Nanobody substitutions against a RelE/ParE family toxin

A tyrosine stood out on one helix of the target, its ring bordered by leucines and, further out, by acidic side chains. The target was a type II toxin-antitoxin system RelE/ParE family toxin from the Bacteroidota/Chlorobiota group, possibly one domain of it, and the binder was a 125-residue nanobody. Nothing here was measured; all structures and outcomes are predictions.

Target sequence: MDESKSLVVEYTSKSLNNALEISSYLRNRFSQKEVDTFYQALSEFEKIINHYPKLYKESKRLKIRRAVLSKVLSVYYRITKNKIVIIAILDNRWDESNKIQK

Starting nanobody, numbered sequentially rather than by an antibody scheme: DVQLVESGGGLVQPGGSLRLSCAASGRTVSDYTMGWFRQAPGKAREFVVAIGPDGRRYDAVSLEGRFTISRDNAKNTVYLQINSLRPEDTAVYYCASIRLNIRVTGGLPEFMQYWGQGTLVTVSS

The starting design bound mostly through CDR3. Its I98, L100 and Q113 lay against that tyrosine, target Y39, while F111 covered target L16, N17 and L20. From CDR2, R56 reached V8 on a target strand. Each mutant was built on the working design, the best one so far, and compared with it.

Given Y58->D + I98->T, the first mutant was expected to fall far short of the starting design in binding. No reliable pose emerged. Y58 in CDR2 had made no steady contact, whereas I98 had rested on target Y39. A smaller, more polar threonine may have covered that ring poorly, though the new aspartate could also have contributed.

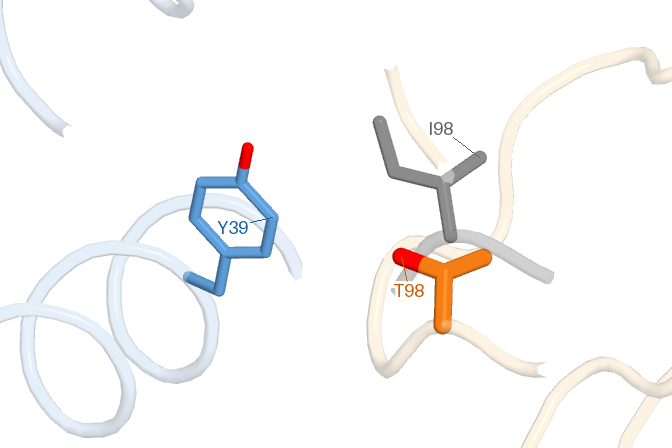
I98->T beside target Y39, with the old side chain gray, the new one orange and target residues blue. Here and below, any dashes link polar atoms that lie close in one sampled model; only those that persist from model to model count as bonds in the text.

R99->H seemed highly unfavorable to predicted binding. The arginine in CDR3 had lain along target Q40 and S43, and with histidine the complex could not be placed with confidence. A rigid ring perhaps fitted this helix surface less well than a flexible chain.

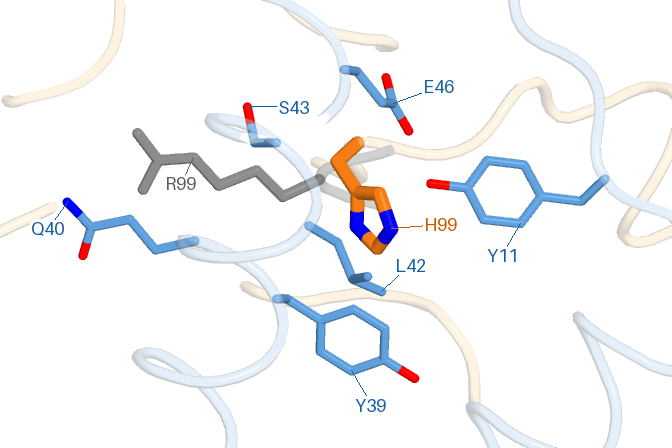
R99->H with target Y39, Q40, S43 and their neighbors.

Introducing G52->R + Y58->N + R99->L raised predicted binding, and this mutant became the working design. Where glycine had offered no steady contact, R52 in CDR2 formed a salt bridge with target E10. L99 kept the packing on target Q40 and S43 and added Y39, while N58 stayed uninvolved. Elsewhere, binder R27 hydrogen-bonded to target Q40, binder D31 paired with target K47, and R56 bonded to the backbone of target V9. Both the charge pairing and the wider packing were plausible benefits, but neither was isolated.

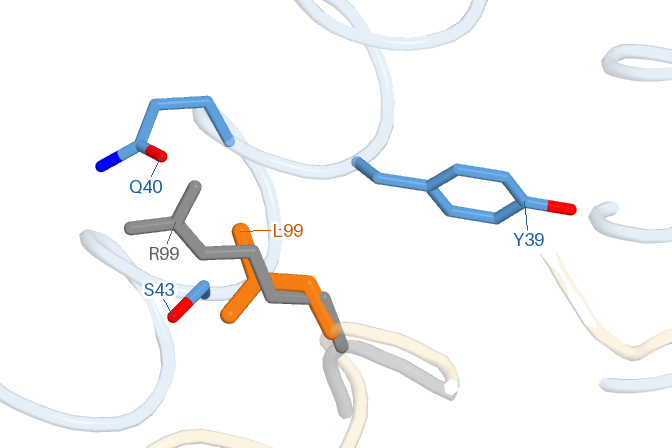
R99->L against target Y39, Q40 and S43.

Against the working design, N101->Q lost heavily on predicted affinity. Glutamine kept this CDR3 position's backbone hydrogen bond to target E46, and L100 even gained packing on target S43 and E46. However, binder R27, D31 and R52 all lost their polar partners. One extra methylene may have shifted how the whole nanobody sat.

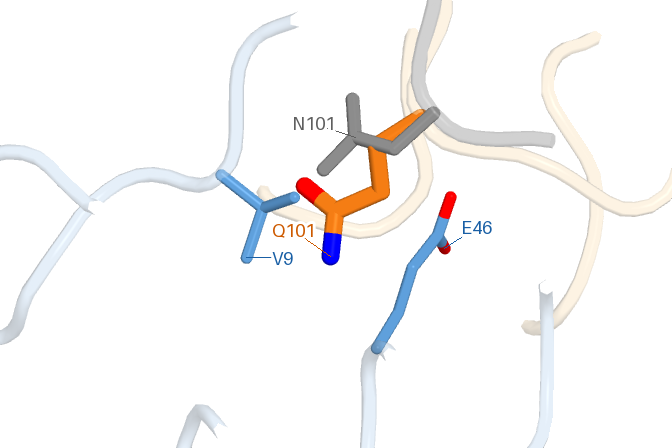
N101->Q near target V9 and E46.

In a word, the prediction for F111->L was better, and it was carried forward. Phenylalanine had lain on target L16 and L20. Leucine packed on target A19, L20 and Y39 and gained a backbone hydrogen bond to Y39, suggesting that the smaller side chain let CDR3 settle closer between the helices. R52 took over from R56 in bonding to the target V9 backbone, and the D31 salt bridge disappeared.

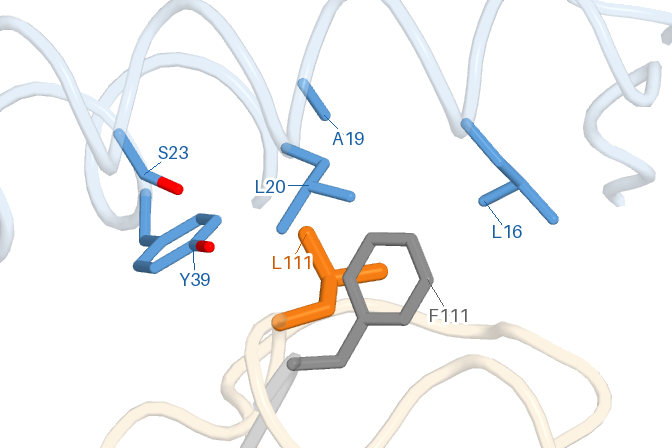
F111->L among target L16, A19, L20, S23 and Y39.

Following E110->Y + L111->F, the nanobody was modelled to bind more weakly. Y110 packed on target L20, which the glutamate had only grazed, and binder D31 recovered its salt bridge. But F111 returned to target L16 and L20, giving up A19 and Y39. This agreed with the earlier preference for leucine, although the tyrosine's own effect remained unknown.

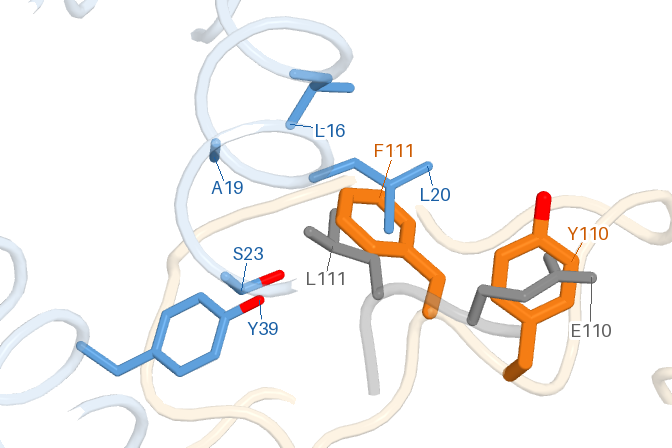
L111->F + E110->Y near target L16, A19, L20, S23 and Y39.

With Y114->K, the mutant was expected to bind less well than the working design. The CDR3 tyrosine had both packed on and hydrogen-bonded to target D36. Lysine made a salt bridge there instead, and R52 lost its bond to the target V9 backbone. A charge pair, costly to strip of water, apparently did not make up for the ring.

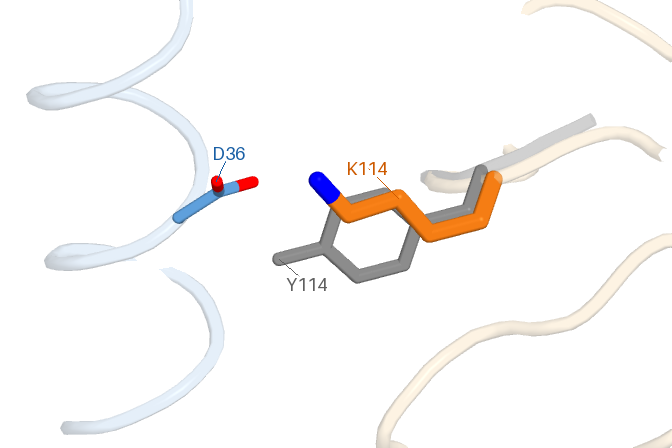
Y114->K beside target D36.

L99->N + P109->E appeared favorable to computed binding and gave the next working design. N99 traded leucine's packing on target Q40 and S43 for a backbone hydrogen bond to S43, and L100 now packed on that serine too. Position 109 had no steady contact before or after. The gain came despite losing the hydrogen bonds from R52 to target V9 and from Y114 to target D36. A small polar residue may have suited the serine, but removing proline could also have eased the loop's shape.

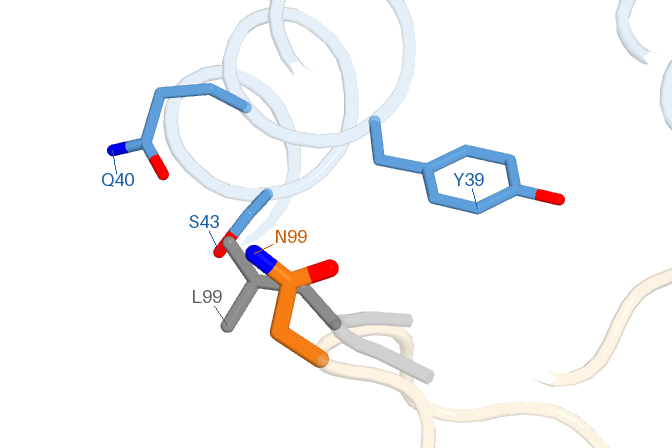
L99->N with target Y39, Q40 and S43.

Introducing I98->F + N101->I + L108->I sharply lowered predicted binding and left no dependable pose. In the working design, I98 sat on target Y39, and N101 bonded to the target V9 backbone as well as to E46, while L108 only brushed target L16 and L20. Crowding at 98 or loss of the amide at 101 looked likelier causes than the change at 108.

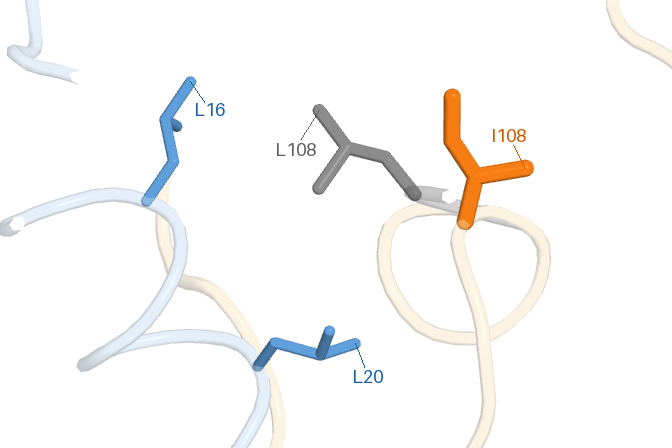
L108->I near target L16 and L20, with the mutant laid onto the earlier design's pose.

The R52->T + N101->R + L111->I mutant lost to the working design on predicted affinity. I111 reproduced leucine's contacts, but the short, uncharged T52 gave up the salt bridge to target E10. R101 packed on target E46 and kept the backbone bond to it, yet no longer bonded to V9. The likeliest cost was therefore a looser hold on the target strand.

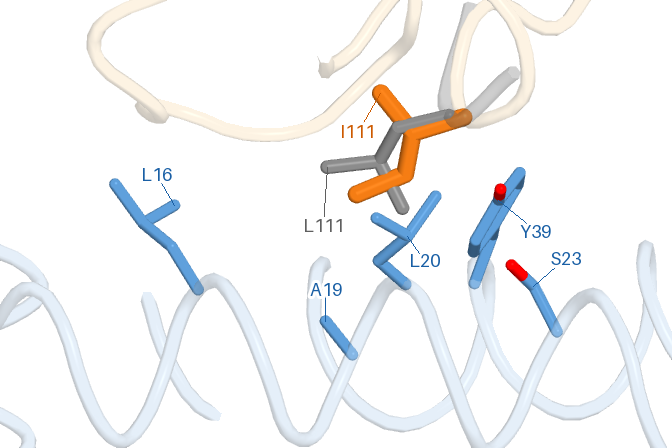
L111->I among target L16, A19, L20, S23 and Y39.

The computed verdict on N99->F + L108->W + Q113->Y was much worse. No trustworthy pose was found. N99 had bonded to target S43, Q113 had bonded to target D36 while packing on Y39, and L108 had been peripheral. Adding three aromatic rings may have overfilled the interface, though none could be blamed individually.

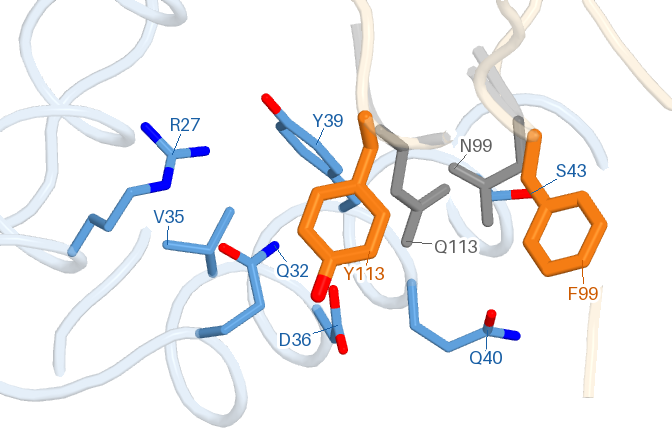
Q113->Y + N99->F near target D36, Y39, Q40 and S43, with the mutant superposed on the earlier pose.

After L100->G + N101->G, the nanobody was predicted to bind far more weakly, again without a settled pose. The substitutions removed the leucine that covered target Y39, L42 and S43 and the amide that reached the target V9 backbone. Adjacent glycines probably also made CDR3 more flexible and costlier to order.

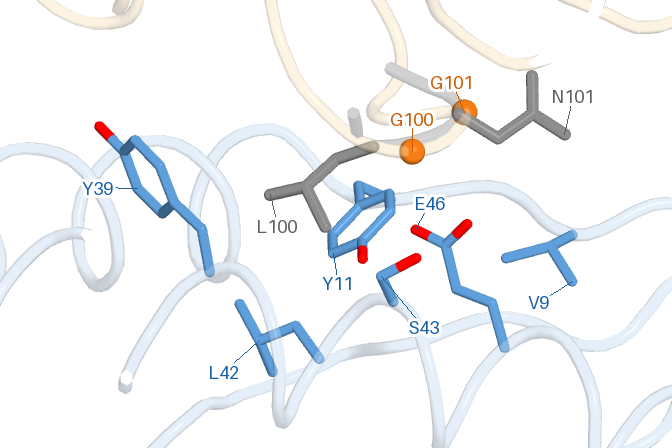
L100->G + N101->G near target V9, Y39, L42, S43 and E46, with the mutant laid onto the earlier pose.

Given R56->L + I98->L, binding was expected to fall well below that of the working design. R56 had by then been bonding to the target V9 backbone and pairing with E10, whereas L56 merely skimmed V8. L98 still packed on target Y39. The visible loss was thus at 56, but this pair could not show whether it mattered more than the altered branching at 98.

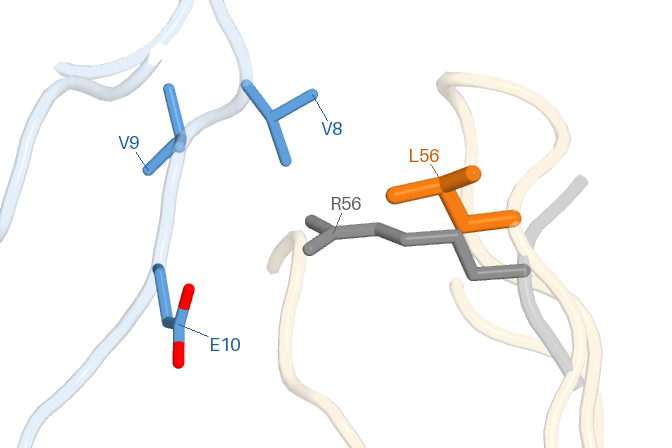
R56->L beside target V8, V9 and E10.

I102->V + L111->R looked very unfavorable to modelled binding, and the pose became uncertain. I102 had packed on target Y11 and L16, and valine offered less reach. Arginine brought a long, charged side chain to the nonpolar patch of target A19, L20 and Y39. That seemed the harsher change, although it was not tested alone.

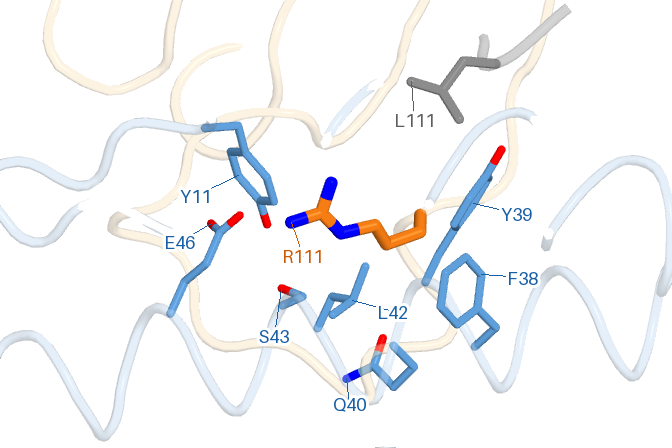
L111->R with target Y11, F38, Y39 and L42, the mutant overlaid on the earlier pose.

Introducing N101->L + G107->M greatly reduced predicted binding. L101 packed on target V9 and E46 and retained the backbone bond to E46, but its side chain could not hydrogen-bond to V9. Both R52 and R56 lost their salt bridges to target E10. M107, like the glycine, hardly met target L20. As with N101->Q, a change at 101 coincided with losses in CDR2, suggesting that asparagine helped position the nanobody against the strand.

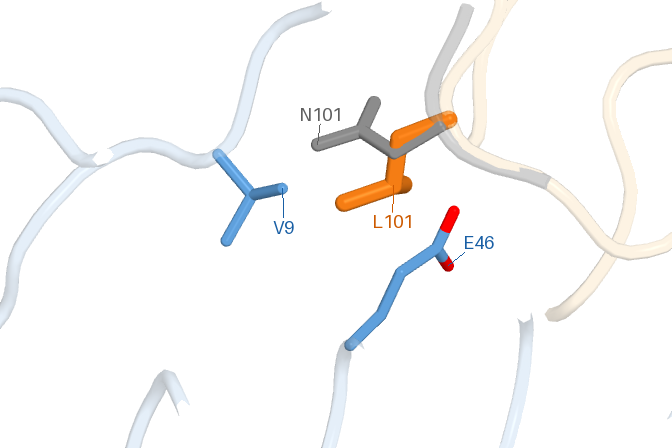
N101->L between target V9 and E46.

Against the working design, I98->L + L100->P lost badly on predicted affinity and yielded no credible pose. Both original residues had packed on target Y39, with L100 also covering L42 and S43. Proline would have shortened that reach and constrained the backbone, but I98->L had also been part of an earlier large loss, so either could have been responsible.

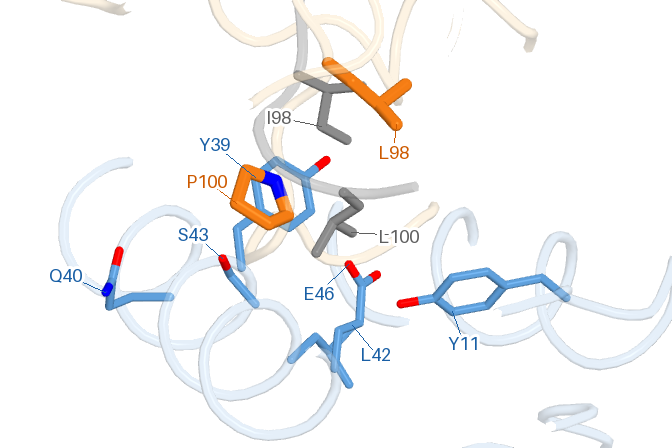
L100->P + I98->L near target Y39, L42 and S43, with the mutant placed on the earlier pose.

In a word, R56->F was predicted to be neutral, and the working design stayed unchanged. Phenylalanine made no steady contact, giving up the arginine's bonds to target V9 and E10 at no evident cost. Those bonds were apparently dispensable, perhaps because R52 could also serve E10. This shifted suspicion for the R56->L + I98->L loss toward position 98, without proving it.

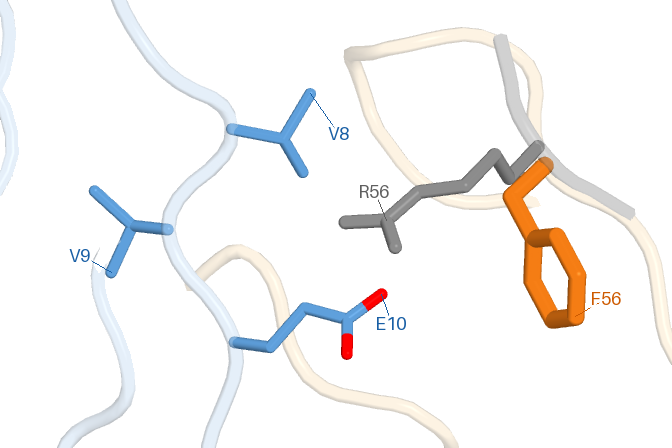
R56->F beside target V8, V9 and E10.

The best design overall was the one reached with L99->N + P109->E. Relative to the start it carried G52->R + Y58->N + R99->N + P109->E + F111->L. It was predicted to bind far better, with a confidently modelled interface.

Final nanobody: DVQLVESGGGLVQPGGSLRLSCAASGRTVSDYTMGWFRQAPGKAREFVVAIRPDGRRNDAVSLEGRFTISRDNAKNTVYLQINSLRPEDTAVYYCASINLNIRVTGGLEELMQYWGQGTLVTVSS

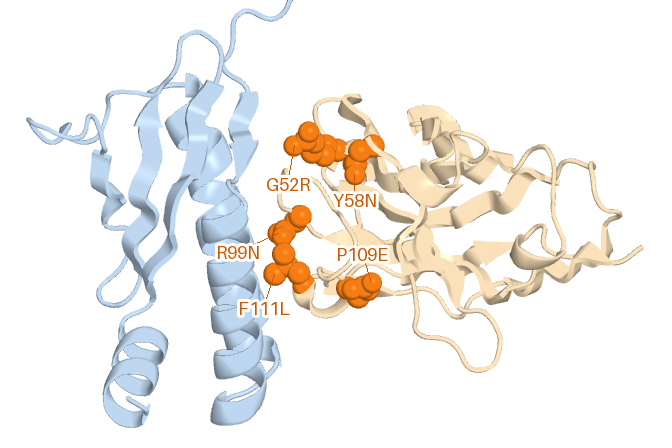
The final complex, with the target pale blue, the binder pale orange and side chains that differ from the start as orange spheres.

The predictions favored aliphatic side chains around target Y39 and the neighboring nonpolar surface: binder I98 on the ring, L100 extending to target L42 and S43, I102 on target Y11 and L16, and L111 against target A19 and L20. Of these, only the leucine at 111 was supported by a single substitution. Around that core they favored asparagine at binder 101 for target V9 and E46, asparagine at 99 for target S43, arginine at 52 for target E10, and Q113 and Y114 near target D36. Position 56 tolerated losing its contacts. The changes to avoid were rings at 99 or 111, lysine at 114, and replacing I98, L100 or N101, since every mutant that did so had weaker predicted binding, though mostly alongside other substitutions.